# Mutational notes on a nanobody against archaeal Gar1

## Target and binding site

The target is Gar1 from Thermoprotei, a protein of the H/ACA ribonucleoprotein particles that guide pseudouridine formation in RNA; the chain used here may be a single domain of it. The binder is a nanobody (VHH) of 123 residues. Every structure described below is a computer model, and every outcome is a computed prediction of binding, not a laboratory measurement.

Target sequence: MEINNSILLFHTPGTFVEPLGKVLHVSKSGRLIIKAYTKPPPVNTIVFDENLDEIGFVYDVMGPVSSPYISVQVEKSKIKLENLVGRVVFIKLKKFKRRRRTHGR

Starting nanobody: QVQLVESGGGLAQAGGSLRLSCAASGRTEIIAVTAWFRQPPGKEREFVAAGARVKSGTYYADSVKGRFTISRDNAKNTVYLQMNSLKPEDTAVYYCAAMSYVGGLEPSEFAYWGQGTQVTVSS

Co-folded model of the target and the binder:
Amino acid sequence: MEINNSILLFHTPGTFVEPLGKVLHVSKSGRLIIKAYTKPPPVNTIVFDENLDEIGFVYDVMGPVSSPYISVQVEKSKIKLENLVGRVVFIKLKKFKRRRRTHGR
Amino acid sequence: QVQLVESGGGLAQAGGSLRLSCAASGRTEIIAVTAWFRQPPGKEREFVAAGARVKSGTYYADSVKGRFTISRDNAKNTVYLQMNSLKPEDTAVYYCAAMSYVGGLEPSEFAYWGQGTQVTVSS
Repeated sequence: MEINNSILLFHTPGTFVEPLGKVLHVSKSGRLIIKAYTKPPPVNTIVFDENLDEIGFVYDVMGPVSSPYISVQVEKSKIKLENLVGRVVFIKLKKFKRRRRTHGR
Repeated sequence: QVQLVESGGGLAQAGGSLRLSCAASGRTEIIAVTAWFRQPPGKEREFVAAGARVKSGTYYADSVKGRFTISRDNAKNTVYLQMNSLKPEDTAVYYCAAMSYVGGLEPSEFAYWGQGTQVTVSS
């Protein structure tokens, strides 16, 4: 079990992720409020939990540029939302190099 | 910015055990993977083990599977390498390394490195 999960995690680019930030609390409207660790991703970026289960998407970016916060709209979660408080959530690693079009062969 | 400090190295007899520690400080919240590498005398640095924050994912080099176990204490920001059934071939400088994403395990993926700790296993 752990060997199969582990080999795919490190060898399959589709599983590559980076930490978005820590869940500080759940808002009145049921959104996760995240203290961002790095520059916030675009709105609508898909968000994953610590099990790499997709839970929702970036709804809004708030706060000062030097200390940004992120609101995540939850669409599905196997984990009760208040139990996500204090946990880290993740986004897919977007390392696409610009592809040049080549002419001819 | 992340600082990594290894400890727990030393002398061991073949068949013995050691536990290495990798204490992280600084912006530890950005660490997604911590790994152990080693450099045997006169050889290139080689991968030993890795632990990811997601899925509690671990991965081991074939040469250490079943003998070494990587684990983490999040409260102490410390990653451990439990080394059992030590062999003389395990003699090396052991390095802790970390990266801020989950990706491939090439040394070039790791932005943060400790200074290393010597492990010597005698016959």

Both chains are numbered sequentially from their first residue, so nanobody positions do not follow an antibody numbering scheme.

The site on the target is largely hydrophobic. Helical residues I3, I7, L9 and F10 supply much of the greasy surface, with S6, H11 and T15 beside them. Strand residues V17, E18, P19 and F90 extend it, and loop residues F16, Y37, E50, N51, L52 and L93 complete it.

In the starting design, all three CDRs of the binder take part. In CDR1, R27 hydrogen-bonds to the backbone of the target's Y37, E29 lies against the same tyrosine, and A32 and V33 contact P19 and F10. In CDR2, A52, R53, V54, K55, T58 and Y59 cover the target from I7 across to F90. In CDR3, Y101, V102 and L105 reach E18, L93, L9, F10 and V17. This design is the first reference; a variant replaces it only if predicted to bind better.

## E29->V, CDR1

The mutation E29->V replaces an acidic side chain with a small hydrophobic one. In the reference, the binder's E29 packs against the target's Y37.

With E29->V, the hold of the binder on the target is predicted to loosen greatly, and the reference stays in place. The model offers no reliable placement for V29, so the contacts cannot explain the drop; loss of the acidic group's charge and polarity is one possible cause.

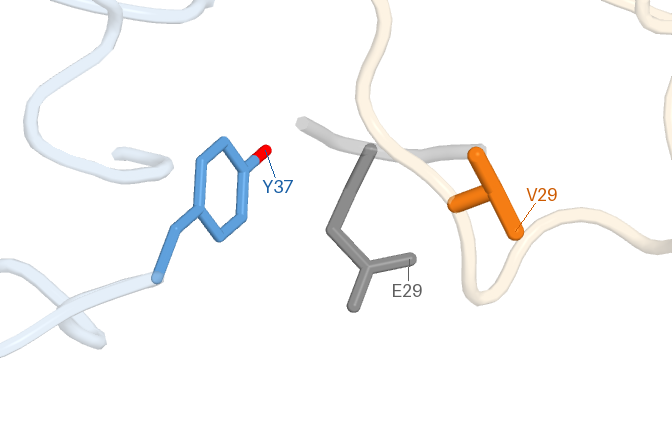
E29->V near the target's Y37, with the old side chain in gray, the new one in orange and the target in blue, the variant being laid onto the earlier design's pose. Here and below, any dashes link polar atoms that lie close in one sampled model; the text goes by what most predictions agree on, which may be fewer bonds.

## Y59->W, CDR2

The binder's Y59 sits at the end of CDR2, against I7, F10 and H11 of the target. The mutation Y59->W keeps an aromatic ring but enlarges it.

Y59->W appears, by prediction, to impair binding to the target severely, so the reference is retained. No dependable pose emerges, and the new contacts are unknown. The extra bulk of tryptophan may be more than this spot can hold.

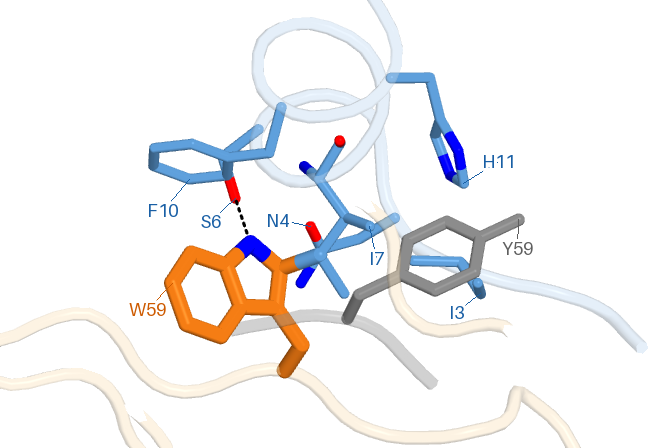
Y59->W beside the target's I7, F10 and H11.

## Y101->M, CDR3

In CDR3, the binder's Y101 packs on the target's E18 and L93. The mutation Y101->M swaps the aromatic ring for a flexible, nonpolar chain.

The Y101->M variant shows far poorer predicted binding, and the reference does not change. The model does not settle on a trustworthy arrangement, so there are no new contacts to compare. Loss of the aromatic ring is a plausible reason.

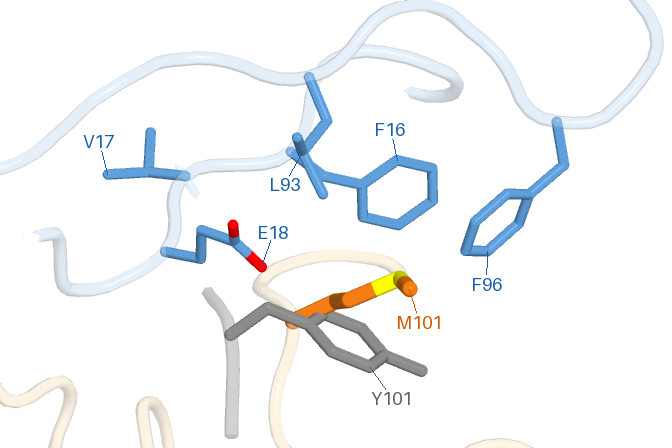
Y101->M beside the target's E18 and L93.

## G57->P, CDR2

The binder's G57 has no side chain and makes only marginal contact with S6, L9 and F10 of the target. The mutation G57->P puts a rigid ring into the loop.

With G57->P, the hold of the binder on the target is predicted to loosen by a large margin; the reference stands. P57 has no lasting contact of its own, and its neighbors suffer: V54 loses L9 and V17, and K55 loses L52. Proline's bulk and stiffness probably disturb the loop.

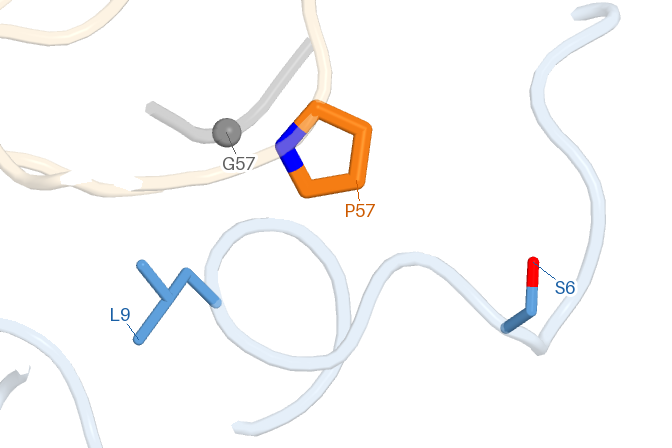
G57->P near the target's S6 and L9.

## G104->P, CDR3

The binder's G104 lies near the target's F10 and F16 but only grazes them. The mutation G104->P adds a compact nonpolar ring at this position.

G104->P appears, by prediction, to improve binding to the target clearly, and the variant becomes the new reference. P104 now packs on F16. The likely benefit is added hydrophobic surface against an aromatic residue that glycine hardly covered.

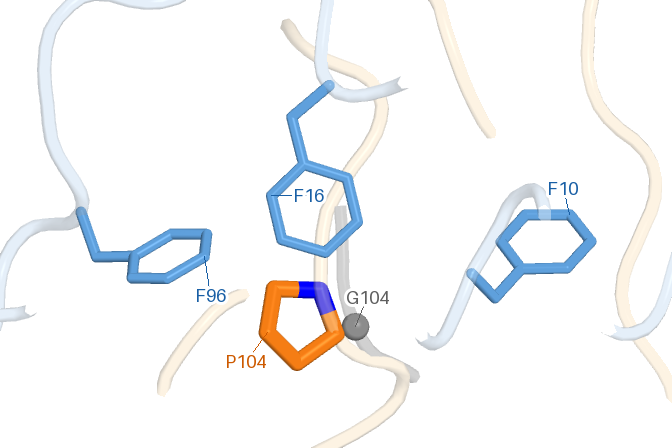
G104->P near the target's F10 and F16.

## V54->L, CDR2

In the new reference, the binder's V54 touches L9, L52 and F90 of the target. The mutation V54->L lengthens the side chain slightly while keeping it hydrophobic.

The V54->L variant shows poorer predicted binding, so the mutation is not kept. L54 holds all three contacts and adds E50, but the neighboring K55 loses L52. The larger side chain may crowd a place that valine already fills.

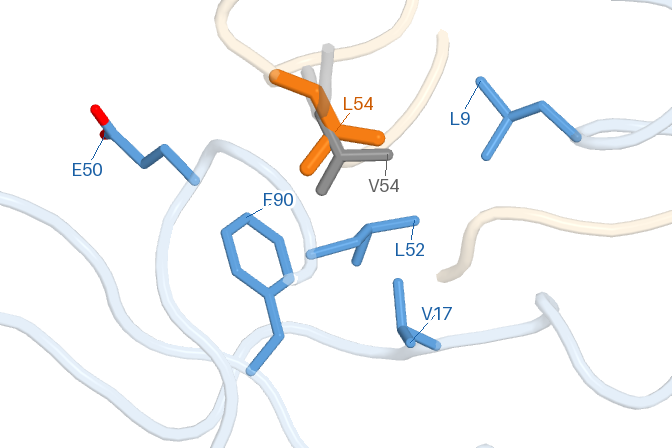
V54->L among the target's L9, E50, L52 and F90.

## V102->T, CDR3

The binder's V102 packs on the target's L9, F10 and V17, and also pairs backbone to backbone with V17. The mutation V102->T introduces a hydroxyl at nearly constant size.

With V102->T, the hold of the binder on the target is predicted to be about unchanged, and the reference is kept. The T102 side chain hydrogen-bonds to the backbone of L9 and V17, and the backbone pairing survives, but packing on F10 and V17 goes. Elsewhere, K55 gains contacts with N5 and N51, while T58 loses its hydrogen bond to S6 and Y59 loses I7. Polar gains probably offset hydrophobic losses.

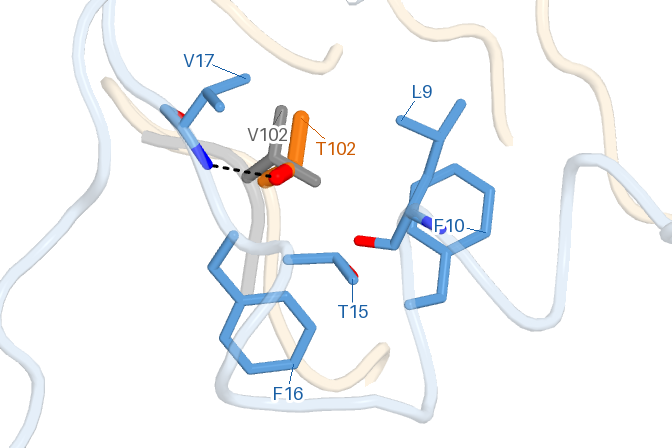
V102->T beside the target's L9, F10 and V17.

## Y59->F, CDR2

Position 59 of the binder still holds the original tyrosine, against I7, F10 and H11 of the target. The mutation Y59->F removes only the hydroxyl.

Y59->F appears, by prediction, to have little or no effect on binding to the target, and the reference remains. F59 keeps all three contacts, which suggests that the hydroxyl matters little here.

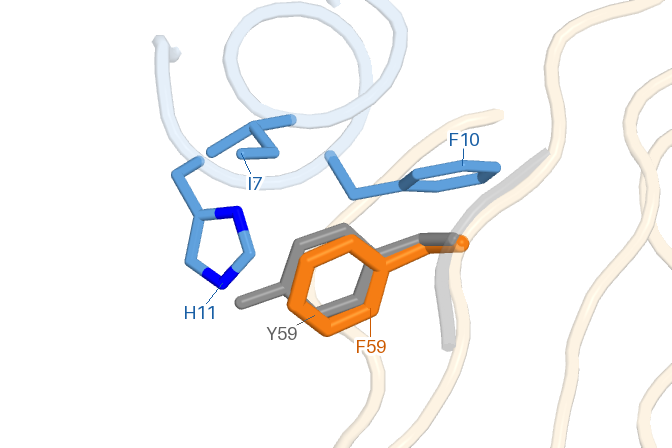
Y59->F beside the target's I7, F10 and H11.

## Y59->L with S100->T, CDR2 and CDR3

Two mutations come together. Y59->L replaces the ring that rests on the target's I7, F10 and H11 with a branched nonpolar chain. S100->T adds a methyl group in CDR3, where the binder's S100 only brushes E18 and P19.

The double variant shows better predicted binding and becomes the reference. L59 keeps I7 and F10 but gives up H11; T100 remains at the margin of E18 and P19. The contacts do not account for the gain, nor can it be assigned to either mutation.

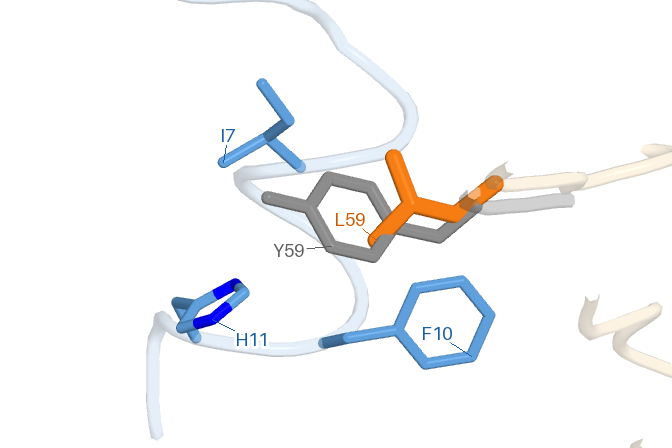
Y59->L beside the target's I7, F10 and H11.

## R53->I, CDR2

The binder's R53 lies along the target's F90. The mutation R53->I exchanges a long, positively charged side chain for a nonpolar one.

With R53->I, the hold of the binder on the target is predicted to tighten clearly, and the variant becomes the reference. I53 packs on F90 as the arginine did. A nonpolar side chain probably suits this aromatic neighbor better than a charged one.

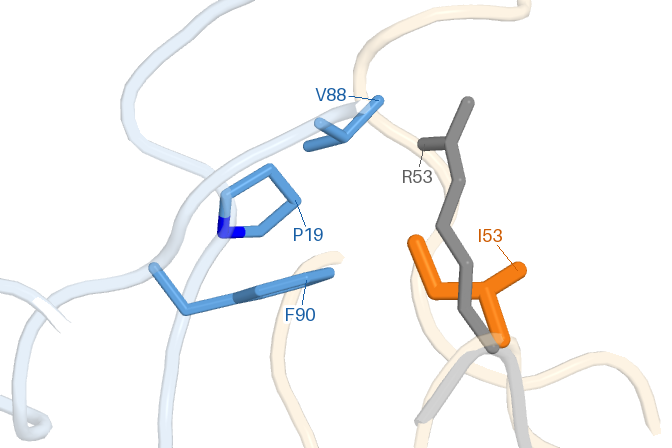
R53->I near the target's P19, V88 and F90.

## G103->I, CDR3

The binder's G103 passes close to F10 and F16 of the target with only slight contact. The mutation G103->I places a branched hydrophobic side chain there.

G103->I appears, by prediction, to impair binding to the target severely, and the reference is kept. I103 does pack on F16, but the whole pose shifts: V33 loses F10, V54 trades L9 for F10, and T58 loses its hydrogen bond to S6. The added bulk is the likely cause.

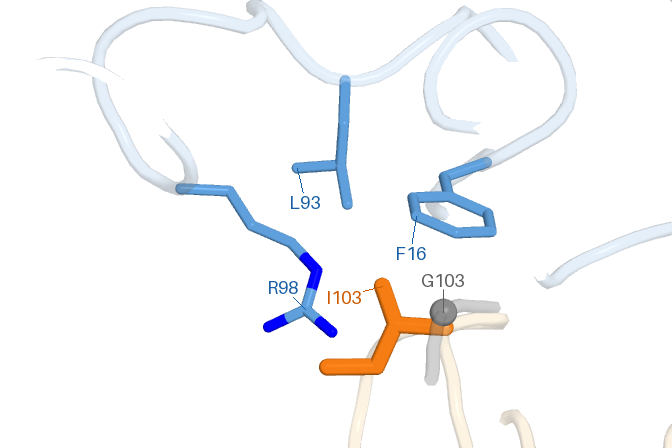
G103->I near the target's F16 and L93.

## G103->D, CDR3

The mutation G103->D tests the same glycine, still loosely placed by the target's F10 and F16, with a charged side chain.

The G103->D variant shows far poorer predicted binding, and the reference stays. D103 packs on L8, L9 and F16, and its side chain hydrogen-bonds to the backbone of L9. Yet the pose shifts again: V33 moves from F10 to L9, V54 from L9 to F10, T58 loses S6, and the binder's F47 reaches I7. Local contacts evidently do not repay the displacement, perhaps because any sizeable side chain is unwelcome here.

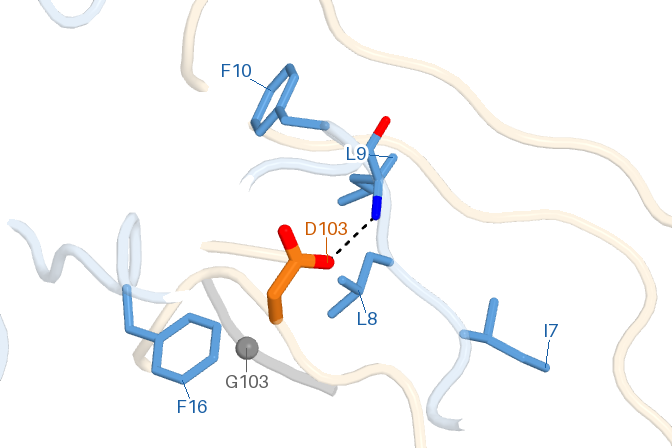
G103->D among the target's L8, L9 and F16.

## T58->Q with L59->V, CDR2

Two adjacent mutations are combined. The binder's T58 makes a hydrogen bond from its backbone to the target's S6, and L59 packs on I7 and F10. T58->Q brings a longer polar side chain; L59->V shortens a hydrophobic one.

With T58->Q and L59->V, the hold of the binder on the target is predicted to loosen, and neither mutation is carried forward. Every listed contact persists at both positions, so the contacts leave the loss unexplained and its source unresolved.

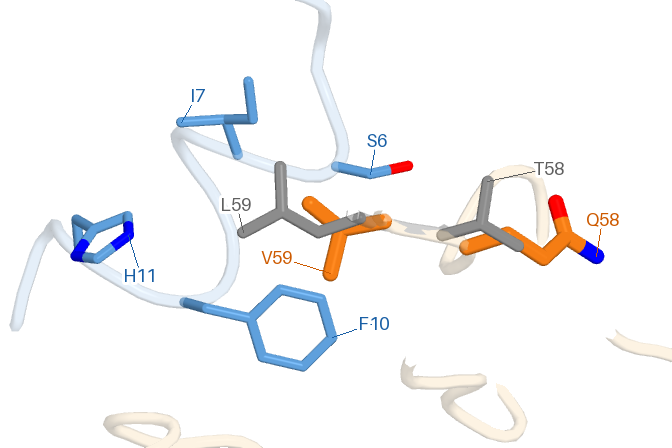
T58->Q and L59->V beside the target's S6, I7 and F10.

## Y101->W, CDR3

The binder's Y101 still packs on E18 and L93 of the target. The mutation Y101->W substitutes a larger aromatic side chain.

Y101->W appears, by prediction, to have little or no effect on binding to the target, so the reference keeps its tyrosine. W101 retains both contacts and adds F16. Aromatic character is probably what the two residues share that matters.

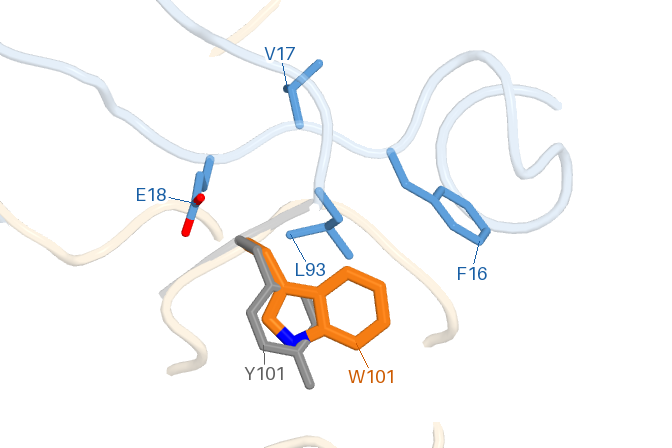
Y101->W among the target's F16, E18 and L93.

## R27->Q with G103->S, CDR1 and CDR3

R27->Q removes a positive charge from the binder residue whose side chain hydrogen-bonds to the backbone of the target's Y37. G103->S adds a small polar side chain beside F10 and F16.

The double variant shows poorer predicted binding, and the reference is unchanged. Q27 has no stable contact with the target, while S103 makes only faint ones with F10, F16 and L93. The lost hydrogen bond may contribute, but the two effects cannot be separated.

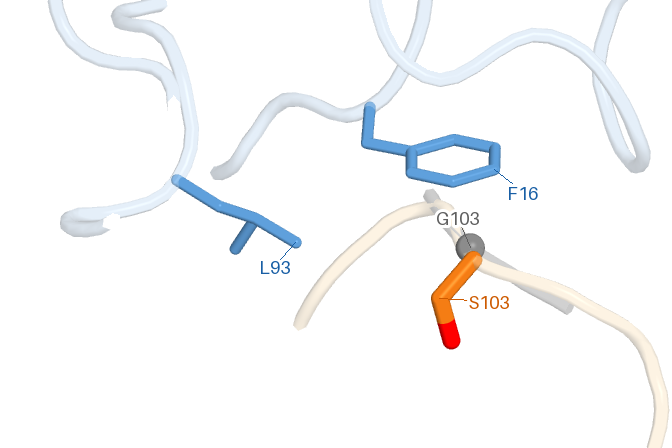
G103->S near the target's F16 and L93.

## P104->L, CDR3

The binder's P104 packs on the target's F16. The mutation P104->L replaces the ring with a more flexible nonpolar chain.

With P104->L, the hold of the binder on the target is predicted to be about unchanged, and proline stays in the reference. L104 also packs on F16, so hydrophobic contact probably counts for more here than proline's rigidity.

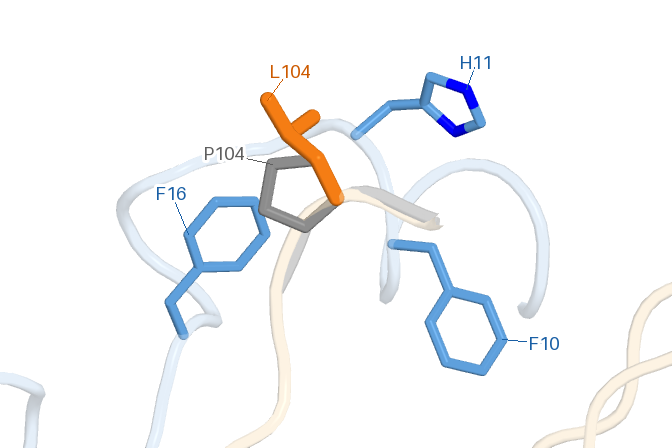
P104->L near the target's F10 and F16.

## S56->Y, CDR2

The binder's S56 has no steady contact with the target. The mutation S56->Y offers a large aromatic side chain at the edge of the site.

S56->Y appears, by prediction, to have little or no effect on binding to the target, and it is not carried forward. Y56 packs on N5, and its backbone hydrogen-bonds to S6. I53 also gains V88 and L59 gains S6, but K55 loses L52. The gains and the loss may roughly cancel.

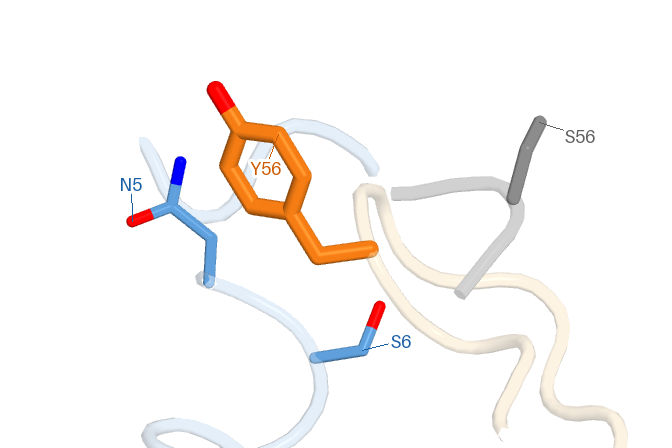
S56->Y near the target's N5 and S6, with the old binder laid onto the new pose.

## The final design

The last reference is the overall best. It carries R53->I, Y59->L, S100->T and G104->P, and its predicted binding is far better than that of the starting nanobody. The model places its interface with confidence.

Final nanobody: QVQLVESGGGLAQAGGSLRLSCAASGRTEIIAVTAWFRQPPGKEREFVAAGAIVKSGTLYADSVKGRFTISRDNAKNTVYLQMNSLKPEDTAVYYCAAMTYVGPLEPSEFAYWGQGTQVTVSS

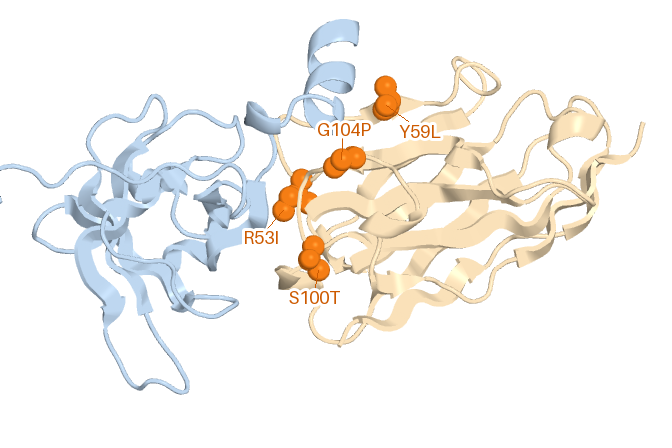
The whole final complex, with the target in pale blue, the binder in pale orange, and the side chains that differ from the start as orange spheres.

## What this target wants from a binder

The predictions favor nonpolar side chains over the target's hydrophobic patch. At position 53, isoleucine is preferred to arginine against F90. At 104, proline or leucine serves equally against F16, and the proline is preferred to glycine. At 54, valine is preferred to leucine, so more bulk is not always better.

Position 59, facing I7 and F10, accepts tyrosine or phenylalanine, while tryptophan is strongly disfavored. Leucine belongs to an improved pair and valine to a weakened one, so their separate merits remain open. Position 101, by E18 and L93, favors an aromatic residue: tyrosine and tryptophan are similar, and methionine is much worse. Position 102 accepts valine or threonine, by L9 and V17.

Polar groups matter at the edge. The predictions favor keeping E29 beside Y37 over valine. They hint at keeping R27, whose side chain bonds to the Y37 backbone, though its only test was paired with a change at 103. The backbone hydrogen bond from T58 to S6 is worth preserving, but it does not guarantee strong predicted binding.

Glycine is favored at 57 over proline, and at 103 over isoleucine or aspartate; serine at 103 was tested only in a pair. The main things to avoid are bulk at these glycines and new contacts bought by shifting the whole binder. Position 56 is more permissive, with serine and tyrosine predicted to be about equal.